Minibinder mutations against a bacterial nucleotidyltransferase domain-containing protein

The target was a nucleotidyltransferase domain-containing protein from bacteria.

Target sequence: MHRILTDNMDKIKVLCIRHNVKSLHAFGSVCTDKFDINSDIDLLISFKPMNYAEYGDTYFELAEKFEFLFKRPVDLITDKSLSNPYFIESVNLTKIPVYEA

Starting binder sequence: SEEERAVAESINRFLLRKYPGASEAELRRLALPYAERFVRAFMGDDPERVERIARGIVEDYRETRREARQ

In silico complex, binder last:
């Protein structure tokens, strides 16, 4: 697991707890030796159940706080957005657990 | 739908907090890309849903402004 994740693990856990996160996985370049100063952070997230009136606010608050924490863009997606079978397979083969409630 | 309206209201709360002085014109420009990001993250590629949520953001803004003036 890359240092950008391990060095920030306590803060990541606090953010996940405060924003009703069920699970968080990293995937993409942050899980490889190709990760560099120009790389985005790719995260797969699942939320605990919440009202639809809370999803937009919660999602964007958390995405903004992760971008501030990692000092780079964060691509924050859920399983529901995955439709390309090559991408689904790549994510499932490469993802690493970061947080589990 | 009721769900899409609730999502739009939720996104608008975030936008007004992040951009507290935003005009309606500024929120209209922000509504589409924020709706796109949310729909992509939670619902997949669905341009009709993006459009409905973006319109809902602007309508919720207008309703919030009308209520504040009463």
């Amino acid at each position: 697991m890359h240092r950008i994740l391990t060095d920030n693990m306590d803060k990541i856990k606090v953010l996940c707890i405060r924003h009703n996160v069920k699970s968080l996985h990293a995937f993409g370049s942050v899980c490889t030796d190709k990760f560099d100063i120009n790389s985005d952070i790719d995260l797969l997230i699942s939320f605990k159940p919440m009202n639809y009136a809370e999803y937009g606010d919660t999602y964007f608050e958390l995405a903004e706080k992760f971008e501030f924490l990692f000092k780079r863009p964060v691509d924050l997606i859920t399983d529901k957005s995955l439709s390309n079978p090559y991408f689904i397979e790549s994510v499932n083969l490469t993802k690493i657990p970061v947080y589990e409630a | 739908s009721e769900e899409e309206r609730a999502v739009a209201e939720s996104i608008n709360r975030f936008l007004l907090r992040k951009y507290p002085g935003a005009s309606e014109a500024e929120l209209r420009r922000l509504a589409l890309p924020y709706a796109e990001r949310f729909v992509r993250a939670f619902m997949g590629d669905d341009p009709e849903r993006v459009e409905r949520i973006a319109r809902g953001i602007v309508e919720d803004y207008r309703e919030t402004r009308r209520e504040a003036r009463q």

All structures and effects described here were computed, and none rests on a binding measurement.

Design 1. Arg13Ala, in the binder's first helix, left the modelled interaction about as strong as before. The arginine had hydrogen-bonded to the backbone of target Ala53, whereas alanine only grazed target Asp57. That bond apparently contributed little. The starting sequence remained the working design.

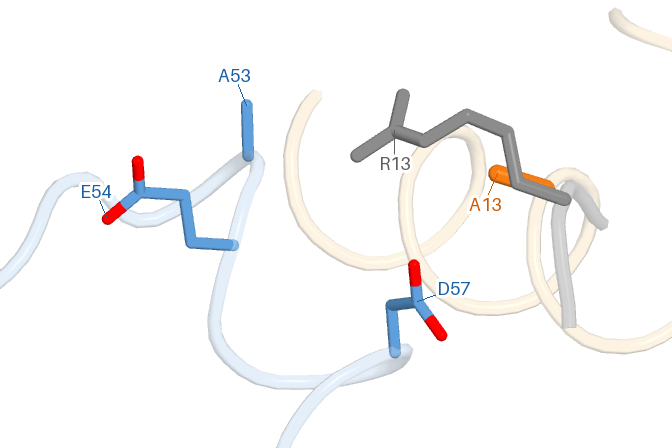
Arg13Ala beside target Ala53, Glu54 and Asp57, with the old side chain gray, the new one orange and target residues blue. Each close-up shows one of several predicted models, with close polar atoms joined by dashes; the text goes by what most predictions agree on, which may be fewer bonds.

Design 2. With Arg17Met, also in the first helix, the binder was predicted to bind more weakly. Arg17 had formed salt bridges with target Asp57 and Glu61, and the uncharged methionine found no lasting partner. Binder Ser10 and Arg13 made new bonds to target Asp57, but these seemingly could not replace a positive charge reaching both carboxylates. The mutation was dropped.

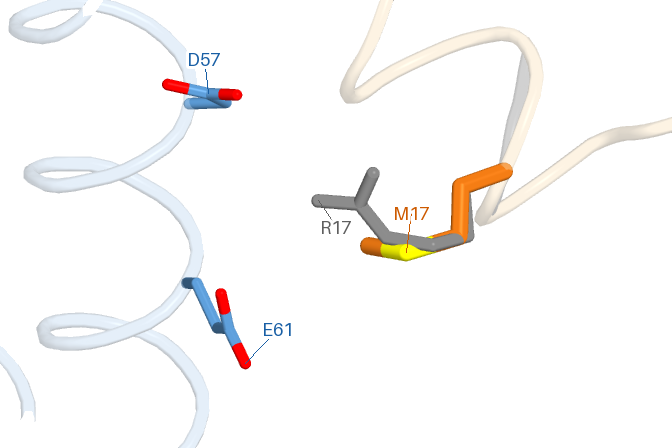
Arg17Met beside target Asp57 and Glu61.

Design 3. Phe14Leu, Arg17Gln and Tyr34Leu together made the modelled interaction much weaker, and no reliable binding arrangement emerged. Phe14 had lain against target Asp57, Phe60 and Glu61, and Tyr34 had met Phe60 from the binder's second helix. Losing both rings along with the charge at position 17 plausibly undermined this patch, though the effects could not be separated. None was kept.

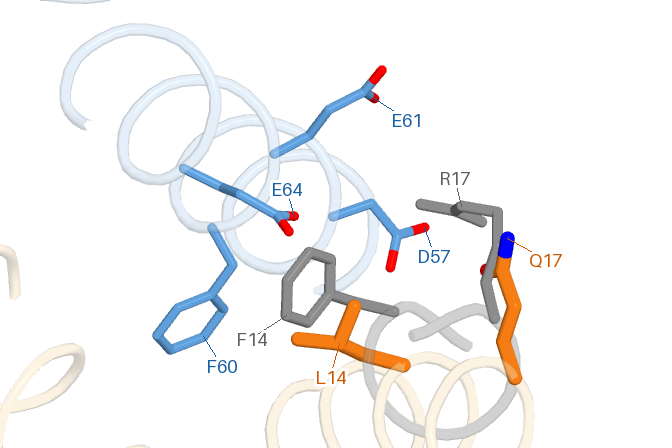
Phe14Leu and Arg17Gln near target Asp57, Phe60, Glu61 and Glu64.

Design 4. Arg37Met, in the second helix, was predicted to bind far more weakly and was discarded. Arginine had packed against target Phe60, formed a salt bridge with Glu67 and hydrogen-bonded to the backbone of Val74. Methionine, which offers only packing, settled against target Tyr59, Thr78 and Ser81 instead. The binder shifted, and its Ser10 lost backbone bonds to target Ala53 and Gly56, suggesting that Arg37 helped position the whole molecule.

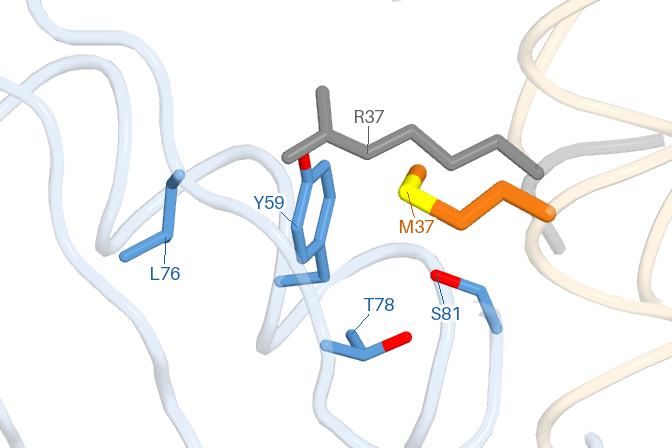
Arg37Met near target Tyr59, Leu76, Thr78 and Ser81, with the old binder overlaid on the new pose.

Design 5. Combining Glu3Lys, Arg13Gln and Arg37His gave a much weaker modelled interaction, with no dependable placement on the target. Glu3, early in the first helix, had rested against target Tyr52. Given designs 1 and 4, position 37 was a likelier cause than position 13, since histidine is shorter than arginine and mostly uncharged. The charge reversal at position 3 may also have mattered. The working design was unchanged.

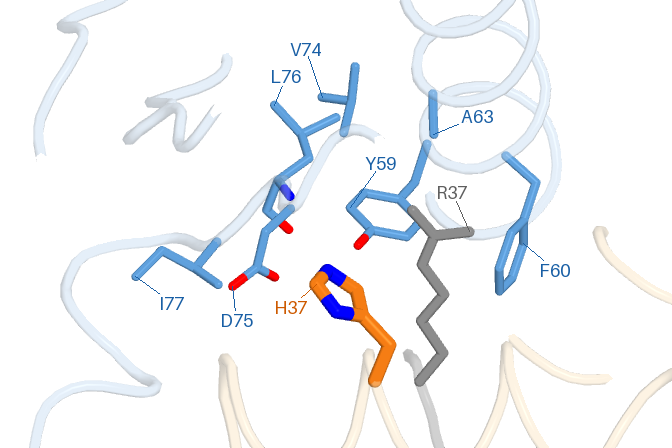
Arg37His overlaid on the earlier pose, near target Tyr59, Phe60 and Val74.

Design 6. The pair Ser10Asn and Arg17Thr was predicted to bind much more weakly. Like serine, Asn10 hydrogen-bonded from the first helix to the backbone of target Ala53, Gly56 and Asp57, and it also touched Glu54. Thr17 lost the salt bridges, while binder Phe14 came away from target Asp57 and Glu61. The larger asparagine may have fitted poorly so near the target backbone, compounding the lost charge. Both mutations were dropped.

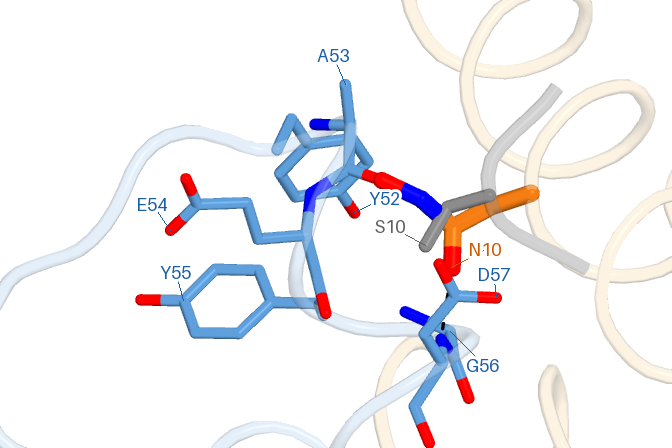
Ser10Asn beside target residues Tyr52 to Asp57.

Design 7. Lys18Tyr, Tyr34Phe and Phe42Tyr left the modelled interaction far weaker and the binder's position uncertain. Lys18, in the first helix, had formed a salt bridge with target Glu64. Phe42, in the second, had nestled among target Phe47, Tyr55, Tyr59 and Thr78. Losing the charge pair or adding a hydroxyl to that largely aromatic pocket could have been costly, as could removing the hydroxyl of Tyr34. The set was discarded.

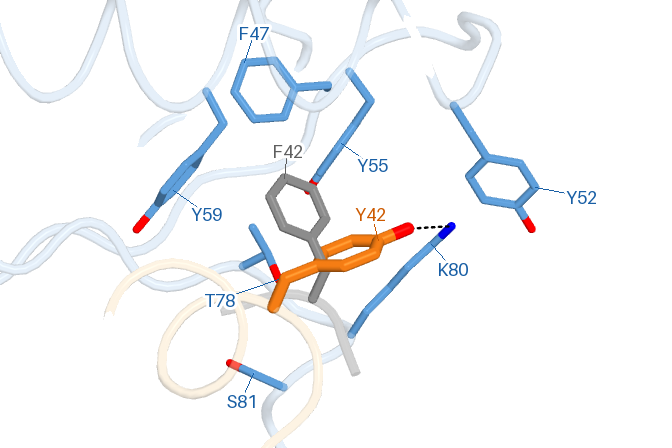
Phe42Tyr among target Phe47, Tyr55, Tyr59 and Thr78.

Design 8. Glu3Trp with Arg17Leu was predicted to bind more tightly and became the working design. Tryptophan lay against target Tyr52 as glutamate had, but offered a broad aromatic face. Leu17 made no lasting contact, and binder Ser10 and Arg13 bonded to target Asp57, as in design 2. Because that similar loss of Arg17 had been unfavorable, Trp3 was the likelier source of the gain.

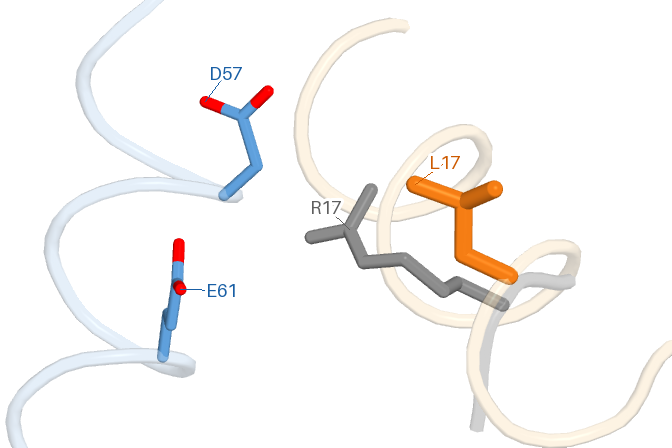
Arg17Leu beside target Asp57 and Glu61.

Design 9. Asp60Leu, in the binder's third helix, made the modelled interaction much weaker and was not kept. Neither side chain had steady contact with the target, and the loss of packing between binder Ala41 and target Ile77 hardly explained so large an effect. The aspartate may have supported the binder's own fold.

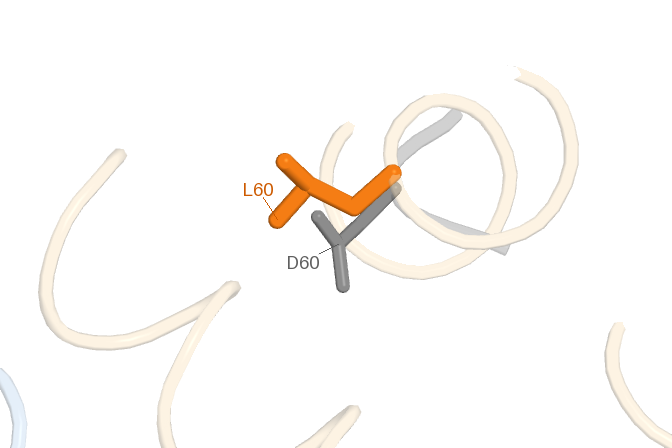
Asp60Leu in the binder, with no target residue close enough to be drawn.

Design 10. A binder carrying Lys18Ala, Tyr34Phe and Phe42Ala was predicted to bind far more weakly and could not be placed reliably. Alanine could neither pair with target Glu64 at position 18 nor fill the aromatic pocket at position 42. These were the positions changed in design 7, and again their contributions could not be told apart. Design 8 remained the working design.

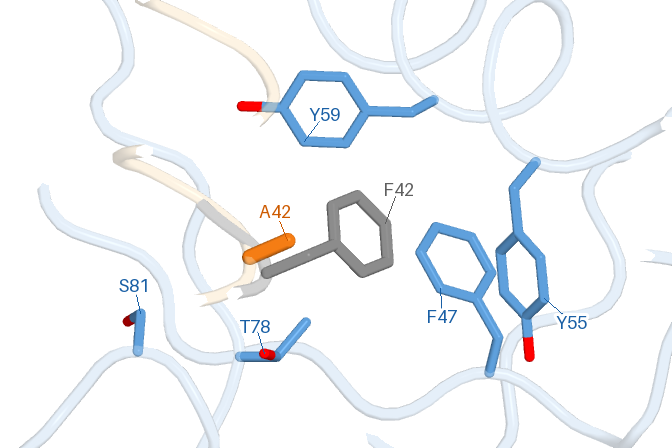
Phe42Ala overlaid on the earlier pose, among target Phe47, Tyr55, Tyr59 and Thr78.

Design 11. With Ile11Tyr and Ala41Thr, the modelled interaction became much weaker and no convincing complex formed. Ile11, in the first helix, had packed against target Phe60. Ala41, in the second, had sat against target Tyr59 and Ile77, close enough for its backbone to hydrogen-bond with Thr78. Extra bulk at either site could have pushed the surfaces apart. Neither mutation was retained.

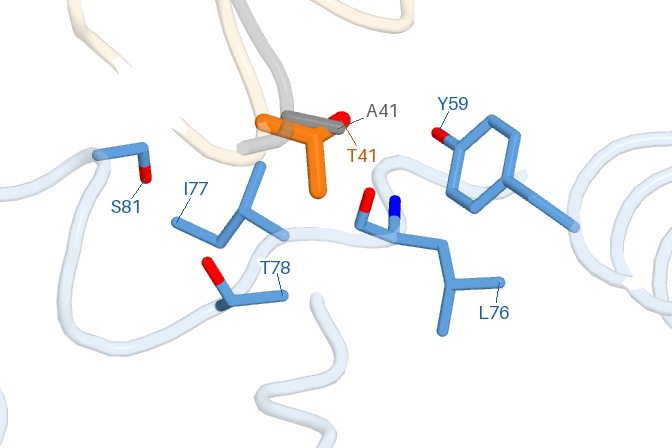
Ala41Thr overlaid on the earlier pose, near target Tyr59, Ile77 and Thr78.

Design 12. Trp3Tyr and Ile11Met together were predicted to bind much more weakly and were set aside. Tyr3 touched target Tyr55 as well as Tyr52, and Met11 touched target Gly56 as well as Phe60, although binder Ala41 lost contact with target Ile77. These contacts did not account for the drop. The smaller ring or the more flexible methionine may have fitted less snugly.

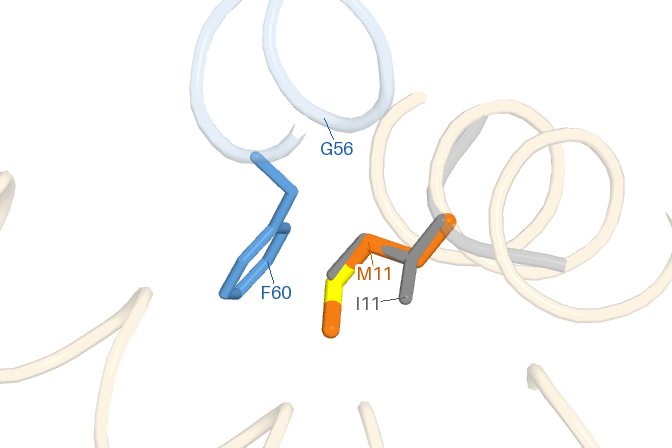
Ile11Met beside target Gly56 and Phe60.

Design 13. Leu17Arg made the modelled interaction stronger and was carried into the working design. Arginine restored the salt bridges with target Asp57 and Glu61, while the substitute bonds from binder Ser10 and Arg13 to Asp57 disappeared. The binder now differed from the start only by Glu3Trp. This isolated the tryptophan's benefit and indicated that design 8 had gained despite its leucine.

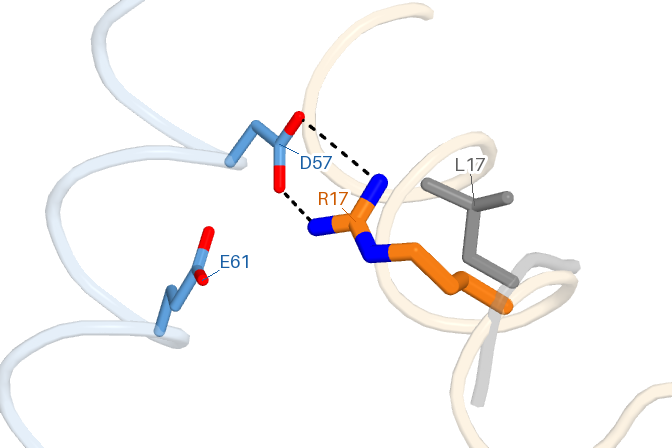
Leu17Arg beside target Asp57 and Glu61.

Design 14. Ile11Lys with Phe42Ile gave a far weaker modelled interaction and no trustworthy binding position. Lysine brought a charge to a site that had packed against target Gly56 and Phe60. Isoleucine, though hydrophobic, lacked the flat ring that had met target Phe47, Tyr55 and Tyr59. Either mismatch might have sufficed, and both mutations were dropped.

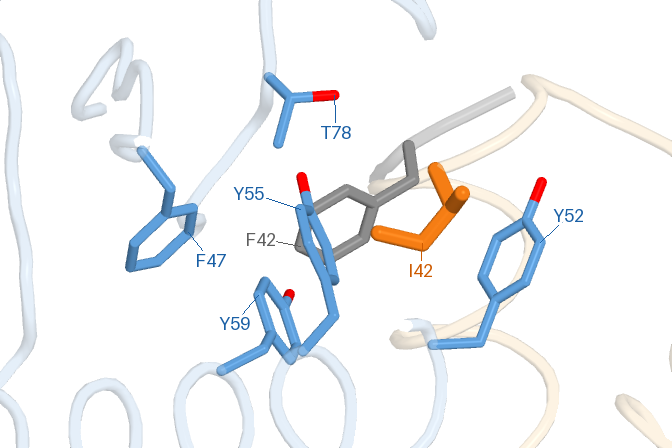
Phe42Ile among target Phe47, Tyr55, Tyr59 and Thr78.

Design 15. The combination of Trp3Arg and Ile11Val was predicted to bind far more weakly. Arg3 still touched target Tyr52, and Val11 still touched target Gly56 and Phe60, so the contacts alone offered no explanation. Giving up the large ring and shortening the isoleucine may have reduced the buried hydrophobic surface. Design 13 remained the working design.

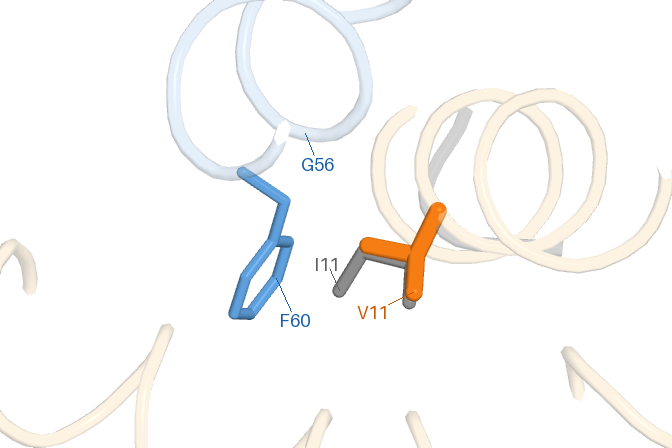
Ile11Val beside target Gly56 and Phe60.

Design 16. Ala6Leu, Val7Glu and Leu27Met together strengthened the modelled interaction and gave a new working design. Leu6, in the first helix, met target Tyr52 and Ala53 as alanine had, possibly covering them more fully. Position 7 still only brushed target Tyr52, and position 27, in the second helix, stayed clear of the target. Binder Ser10 gained a backbone-to-backbone hydrogen bond with target Asp57, while binder Arg37 lost contact with target Tyr59. No single mutation could be credited.

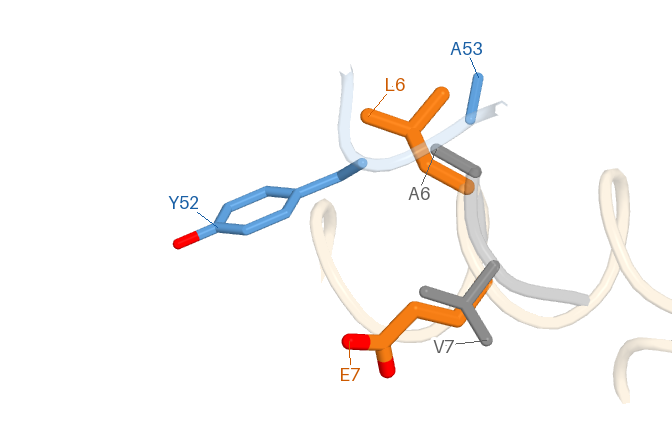
Ala6Leu and Val7Glu beside target Tyr52 and Ala53.

Design 17. With Leu6Gln, Ile11Thr and Arg37Ile, the binder was predicted to bind much more weakly and had no well-defined position. Polar side chains replaced hydrophobic ones facing target Tyr52 and Phe60, and isoleucine could not reproduce the arginine's bonds to target Glu67 and Val74. Design 4 suggested that this last loss alone could have been enough. The mutations were discarded.

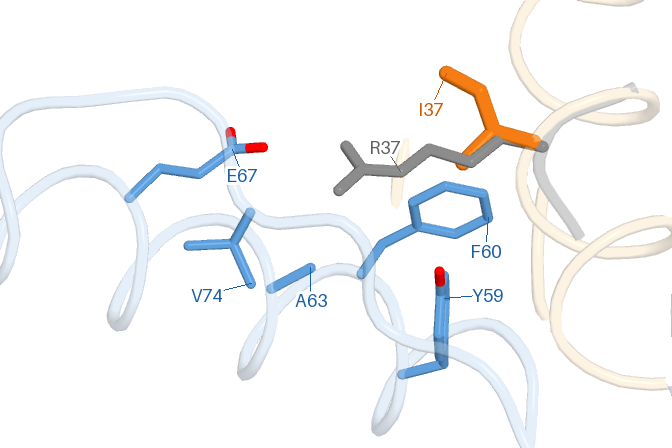
Arg37Ile overlaid on the earlier pose, near target Phe60, Glu67 and Val74.

Design 16 was the best overall, carrying Glu3Trp, Ala6Leu, Val7Glu and Leu27Met. It had a confidently modelled interface and was predicted to bind far more tightly than the starting binder.

Final binder sequence: SEWERLEAESINRFLLRKYPGASEAEMRRLALPYAERFVRAFMGDDPERVERIARGIVEDYRETRREARQ

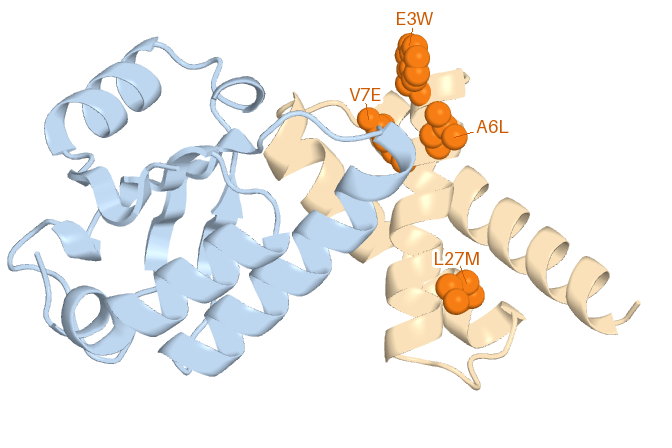
The final complex, with the target pale blue, the binder pale orange and side chains that differ from the start as orange spheres.

The predictions favored a binder that covered the target's aromatic residues and matched its nearby acidic ones. Single mutations gave the clearest support: tryptophan at binder position 3 against target Tyr52, arginine at 17 for target Asp57 and Glu61, and arginine at 37 for target Glu67 and the Val74 backbone. Binder Arg13 appeared dispensable.

Other preferences were less certain, being drawn from combined mutations or contacts alone. Binder Ile11, Phe14, Tyr34 and Phe38 supplied hydrophobic packing around target Phe60, and binder Phe42 filled the pocket at target Phe47, Tyr55 and Tyr59. Leucine at binder position 6 seemed to suit target Tyr52 and Ala53, and lysine at 18 paired with target Glu64. Small residues at 10 and 41 appeared to allow close approach to the target backbone.

The predictions argued against removing the charge at binder position 17 or 37, enlarging 10 or 41, or putting leucine in place of binder Asp60, even though it lay outside the interface. Every combination that replaced Ile11 or Phe42 was also predicted to bind far more weakly, including those with conservative substitutions.